Q: What are the target and the starting binder?

A: The target is a homing endonuclease from an unclassified Hanrivervirus, possibly just one domain of it: MCNCKISSEILLSQLRYDDGILYWKEWRKGRKRSLEAGTVNSKGYVKLTVEGVQIYAHRVVWIMHNGDIPQGMEIDHINHDRTDNRIENLRLVTRSINGRNLSMRSNNTIGHIGIIWYENRGKYKVNVKVDGRLIYGGWHTCIESAISAIDRLLIEHGFHENHGKEKSHDQD

The starting design is a 77-residue minibinder: QSISEPGFMILLLQLYIPAREEYRKAGEERGLKPDTLEFMKQAMSEVEKEWDASKDKSAENLQKIFERVYKRRLAEQ

A model of the two together, with the target as the first chain:
Amino acid sequence: MCNCKISSEILLSQLRYDDGILYWKEWRKGRKRSLEAGTVNSKGYVKLTVEGVQIYAHRVVWIMHNGDIPQGMEIDHINHDRTDNRIENLRLVTRSINGRNLSMRSNNTIGHIGIIWYENRGKYKVNVKVDGRLIYGGWHTCIESAISAIDRLLIEHGFHENHGKEKSHDQD
Amino acid sequence: QSISEPGFMILLLQLYIPAREEYRKAGEERGLKPDTLEFMKQAMSEVEKEWDASKDKSAENLQKIFERVYKRRLAEQ
């Protein structure tokens, strides 16, 4: 039966990761001399073939860091750049997340949370996007610790324009 | 289809920011000083309790639980 699953062990045996770019560990006929793995497809995603299976680079990067992608989940690019496959720019999403669950305006100054589960550490790595930059939010094992760190980062970086003024109510 | 424990945590944290911001803005528009951290800790605790009791462990149900708890607590502000 069809099983297109590629284990992190296989990926790690053939590829190395460096700042969003995948490289083959060894050259073979058909691979670039640079060893850079993957090519951009017609939809703007980077795609490669491992052990005869075509797979998107963002999924490969995720699996190499976090292990298998949970059923019902997909990997999304936080900054919407389909070629930016740095692990901190990837997030796990459900197919039903589309923004309809909360009445949120689009807001380019308060960003997404990049949350990455690292199974080998049993921890979540958190990054917060502020003004197009990802800011490190630490390692966490529980939701309460993570929301405390995120709240602090949002106060410090995400709302600086409102908090950095003498008083938020001066203009009232 | 049931979500895994990491999927549960990641989904909840991703829902956190929009809800926190809406709570903060709504309170400030009323002249309050909203405690965003305490609000979200309490909301998340209730969501976890309701989720643990639920037979439906899908991501869609988690989102429904979150929205219900969040909207109620926002209205109580």

Q: Where does the binder sit?

A: Its first two helices lie against a site made of the target's helical stretch from I143 to I155, strand residues including L92, I115, W117 and Y124, and loop residues such as F159. All structures and outcomes here are computational predictions, not measurements. Each substitution is made in the parent, the best binder so far.

Q: What does F66->I do, in helix 3?

A: The design ranks about the same, and the parent stays. Neither side chain steadily touches the target, which may be why the exchange matters little.

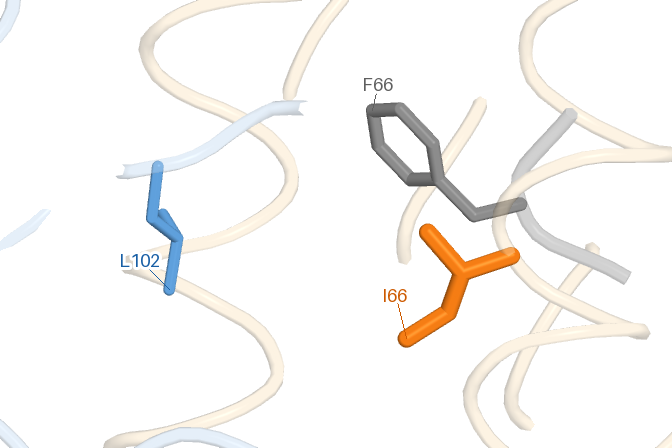
F66->I near the target's L102, with the old side chain gray, the new one orange and target residues blue. Only one of the repeated predictions is pictured each time, with dashes for its possible hydrogen bonds; the description keeps to bonds found in a majority of the models.

Q: And P6->R, early in helix 1?

A: The modelled interface improves, making this the parent. Proline packs against the target's W117. Arginine keeps that contact, reaches the target's N66 and Y124, and forms a salt bridge with its E119. A long, charged side chain seems to suit this mix of aromatic and polar neighbours. Elsewhere, the binder's T36 loses its hydrogen bond to the target's D151.

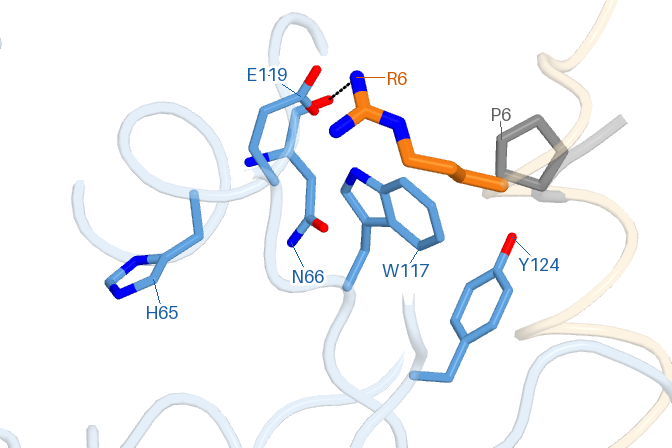
P6->R with the target's N66, W117, E119 and Y124.

Q: What about I10->L, a turn further along?

A: It ranks far worse. Isoleucine rests on the target's W62 and I115, while with leucine the binder has no reliable predicted placement. The two are the same size but branch at different carbons, so shape probably matters here as well as hydrophobicity.

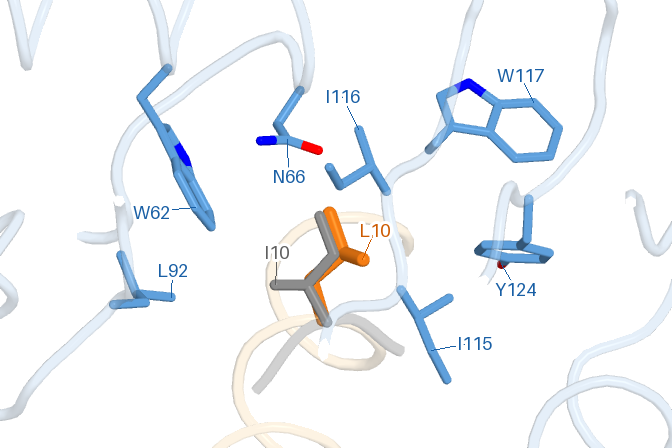
I10->L among the target's W62, L92, I115 and W117.

Q: How does T36->I fare, in helix 2?

A: The modelled interface deteriorates. Threonine has no steady target contact in this parent, and isoleucine only grazes the target's D151. A nonpolar group may be a poor neighbour for that carboxylate. The binder's I17 also loses touch with the target's L154.

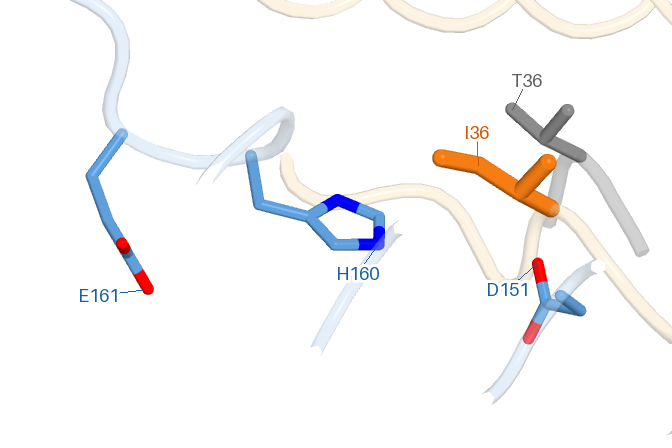
T36->I beside the target's D151, H160 and E161.

Q: What happens with L12->V, in helix 1?

A: This design ranks worse. Both residues pack against the target's I143, but nearby contacts rearrange, with the binder's Y16 leaving the target's I150. Valine is shorter and less suited to a helix, and either could contribute.

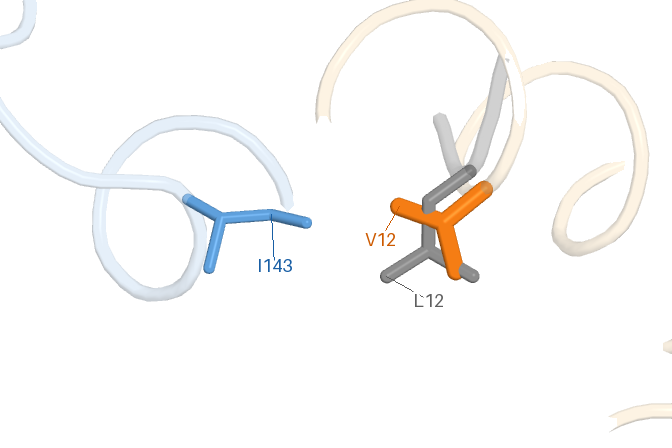
L12->V against the target's I143.

Q: And M9->F, in the same helix?

A: It ranks better and becomes the parent, keeping R6. Methionine lies against the target's Y124, C142 and I143. Phenylalanine holds those and adds I115, suggesting that a broad, rigid ring fills this hydrophobic patch more fully than a flexible chain.

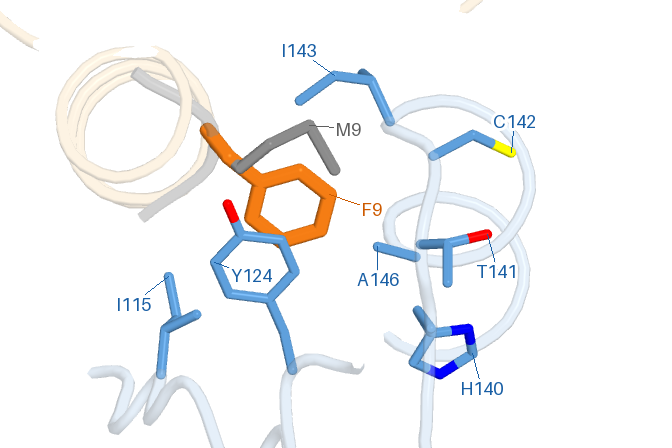
M9->F among the target's I115, Y124, C142 and I143.

Q: What does K33->F do, in the loop before helix 2?

A: The ranking is essentially unchanged, so the parent stays. Lysine has no steady partner on the target, whereas phenylalanine lies against the target's G164. An added contact at the rim evidently need not help.

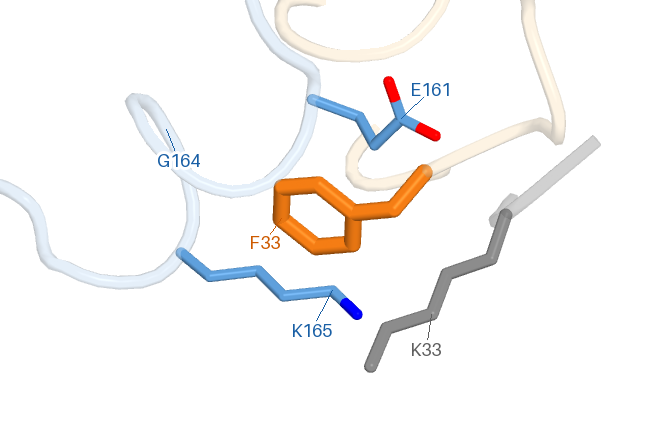
K33->F near the target's E161, G164 and K165.

Q: What about L11->P, in helix 1?

A: The modelled interface deteriorates sharply. Leucine packs against the target's M73, but with proline the binder takes a different pose, and this residue just brushes the target's G111. Proline cannot donate a backbone hydrogen bond, so it may distort the helix that carries much of the interface.

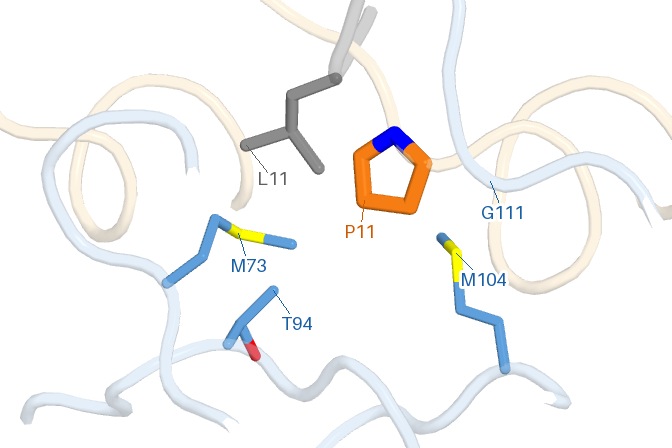
L11->P with the target's M73 and G111, the old binder laid onto the new pose.

Q: And A19->G, further along that helix?

A: It ranks far worse. Alanine makes no steady contact with the target, yet the glycine design has no dependable pose. The contacts do not explain this, though glycine's flexibility could weaken the helix.

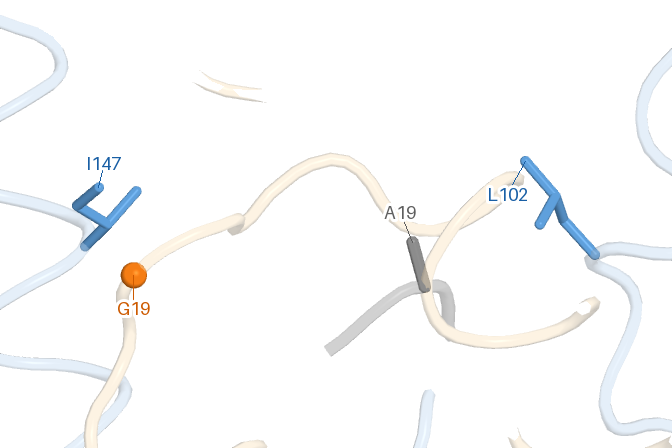
A19->G with the target's L102 and I147, the variant laid onto the parent's pose.

Q: How does D35->S fare, just before helix 2?

A: The modelled interface improves, and S35 joins R6 and F9 in the parent. Aspartate has no steady target contact, and serine only skims the target's E161. The gains lie elsewhere: the binder's R20 and R24 form hydrogen bonds to the backbone of the target's F159 and H160, respectively. Removing a negative charge near E161 may let the binder settle against this loop.

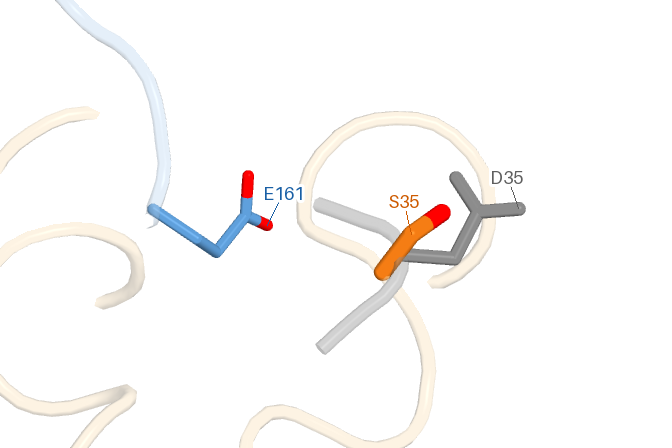
D35->S beside the target's E161, the old binder laid onto the new pose.

Q: What happens with R20->Y, in helix 1?

A: The design ranks far worse. Arginine packs against the target's D151 and L154, forms a salt bridge with D151 and hydrogen-bonds to the F159 backbone. With tyrosine, the prediction offers no trustworthy pose. A neutral ring cannot supply the salt bridge and probably fails to span the same partners.

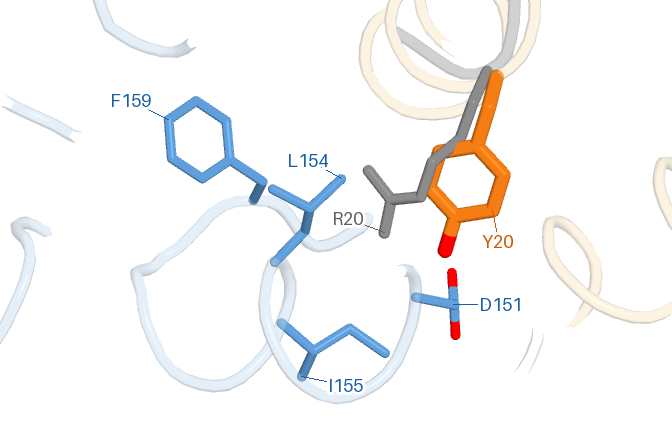
R20->Y with the target's D151, L154 and F159, the variant laid onto the parent's pose.

Q: And F8->Y, near the start of that helix?

A: It ranks worse. Phenylalanine lightly touches the target's I143, while tyrosine makes no steady contact, and the binder's E48 loses I143 too. The added hydroxyl may disturb packing around this nonpolar spot.

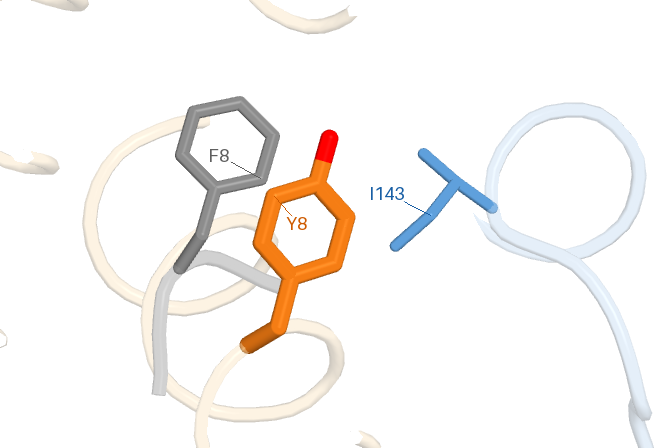
F8->Y near the target's I143.

Q: What does L37->K do, in helix 2?

A: The modelled interface deteriorates greatly. Leucine packs against the target's D151, but lysine finds no steady partner despite its complementary charge. The pose shifts, and the binder's Y16 loses its packing on the target's I150 and its hydrogen bond to the I147 backbone. Leucine's nonpolar bulk probably helps seat the helices.

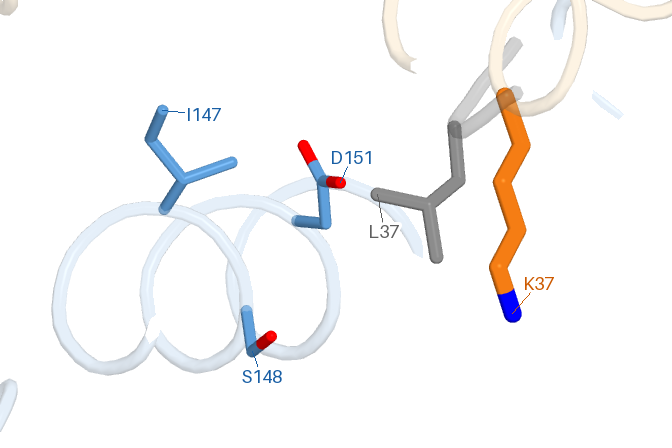
L37->K beside the target's I147, S148 and D151.

Q: What about G27->V, late in helix 1?

A: This one ranks worse. Glycine has no steady target contact, and valine gains one with the target's E161. However, the binder's Y16 loses the same contacts with the target's I147 and I150, and its R20 stops packing against the target's D151. The extra bulk may nudge the helix out of place.

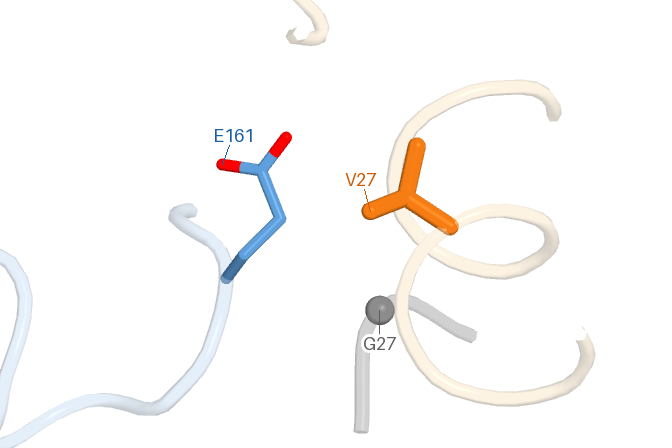
G27->V next to the target's E161.

Q: And E48->K, in helix 2?

A: It ranks far worse. Glutamate lies against the target's I143, whereas lysine has no steady contact and the pose shifts, again rearranging the binder's Y16. No salt bridge to the target is lost at this position, so the charge reversal may act indirectly, perhaps within the binder.

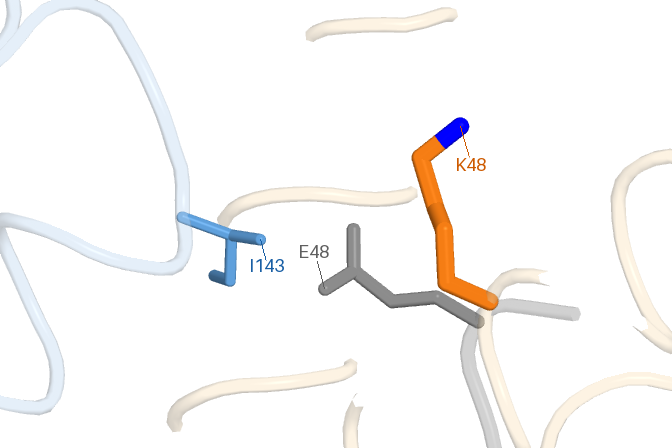
E48->K near the target's I143.

Q: How does P18->E fare, midway along helix 1?

A: The modelled interface deteriorates sharply. Neither residue steadily touches the target, but the binder's Y16 trades its contacts with the target's I150 and the I147 backbone for ones with D151. Although proline usually disrupts helices, here it may set a bend that positions its neighbours.

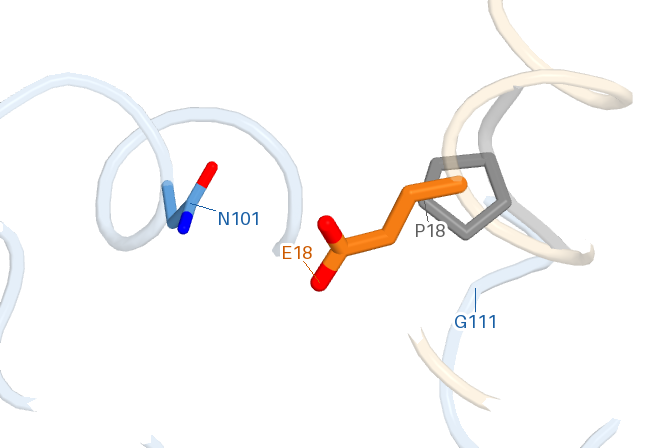
P18->E with the target's N101 and G111, the old binder laid onto the new pose.

Q: What happens with I3->W, near the N-terminus?

A: The design ranks far worse. Isoleucine just grazes the target's M73, and with tryptophan no convincing pose emerges. The large ring may not fit, though so light a contact says little about the cause.

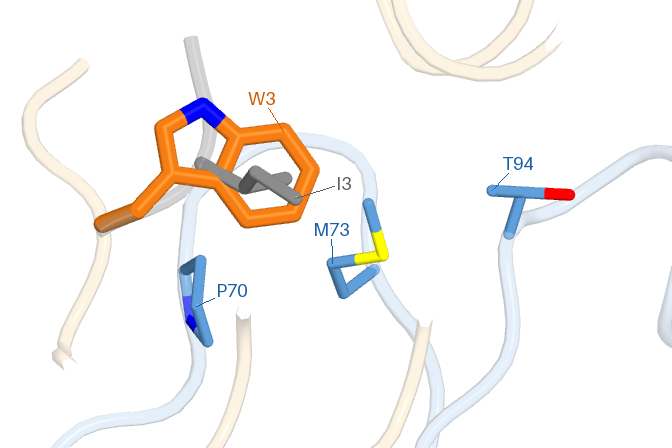
I3->W near the target's P70, M73 and T94.

Q: And E22->Q, in helix 1?

A: It ranks far worse. Glutamate has no steady target contact, and glutamine only brushes the target's L102. Meanwhile the binder's Y16, R24 and T36 lose hydrogen bonds to the target's I147, H160 and E161, respectively. The lost charge may matter, but the local contacts do not show why.

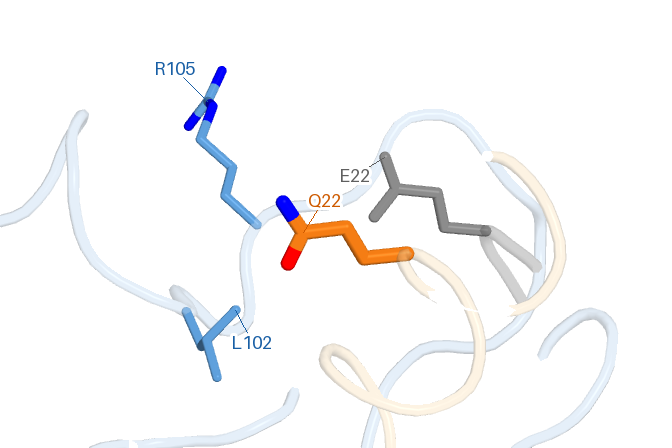
E22->Q near the target's L102 and R105.

Q: Which design is best overall?

A: The one carrying P6->R + M9->F + D35->S ranks far better than the start and has a confidently predicted interface. Its sequence is: QSISERGFFILLLQLYIPAREEYRKAGEERGLKPSTLEFMKQAMSEVEKEWDASKDKSAENLQKIFERVYKRRLAEQ

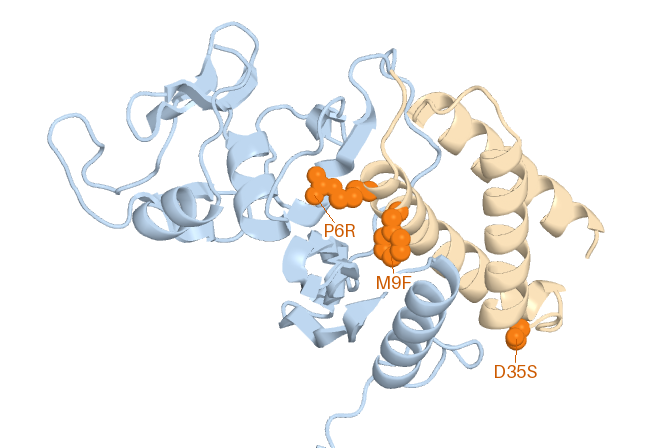
The final complex, with the target pale blue, the binder pale orange and side chains that differ from the start as orange spheres.

Q: What does this target want from a binder?

A: The predictions favor a hydrophobic face on helix 1, with phenylalanine at 9, isoleucine at 10 and leucine at 12, alongside L13, covering the target's I115, Y124 and I143. The binder's Y16 packs against the target's I147 and I150, and I17 against its I110 and I113, though neither binder position is varied.

Arginines flank this face. The binder's R6 lies on the target's W117 and Y124, although its salt bridge to E119 is absent from the final model. Binder R20 pairs with the target's D151 and, with R24, hydrogen-bonds to the loop backbone at F159 and H160. Around helix 2, the predictions favor serine over aspartate at 35, leucine at 37, glutamate at 48 and threonine at 36, which in the final model hydrogen-bonds to the target's E161.

They disfavor proline at 11, glycine at 19, added bulk at 3, 8 or 27, and lysine at 37 or 48. They also favor keeping the binder's P18 and E22, even though neither steadily touches the target.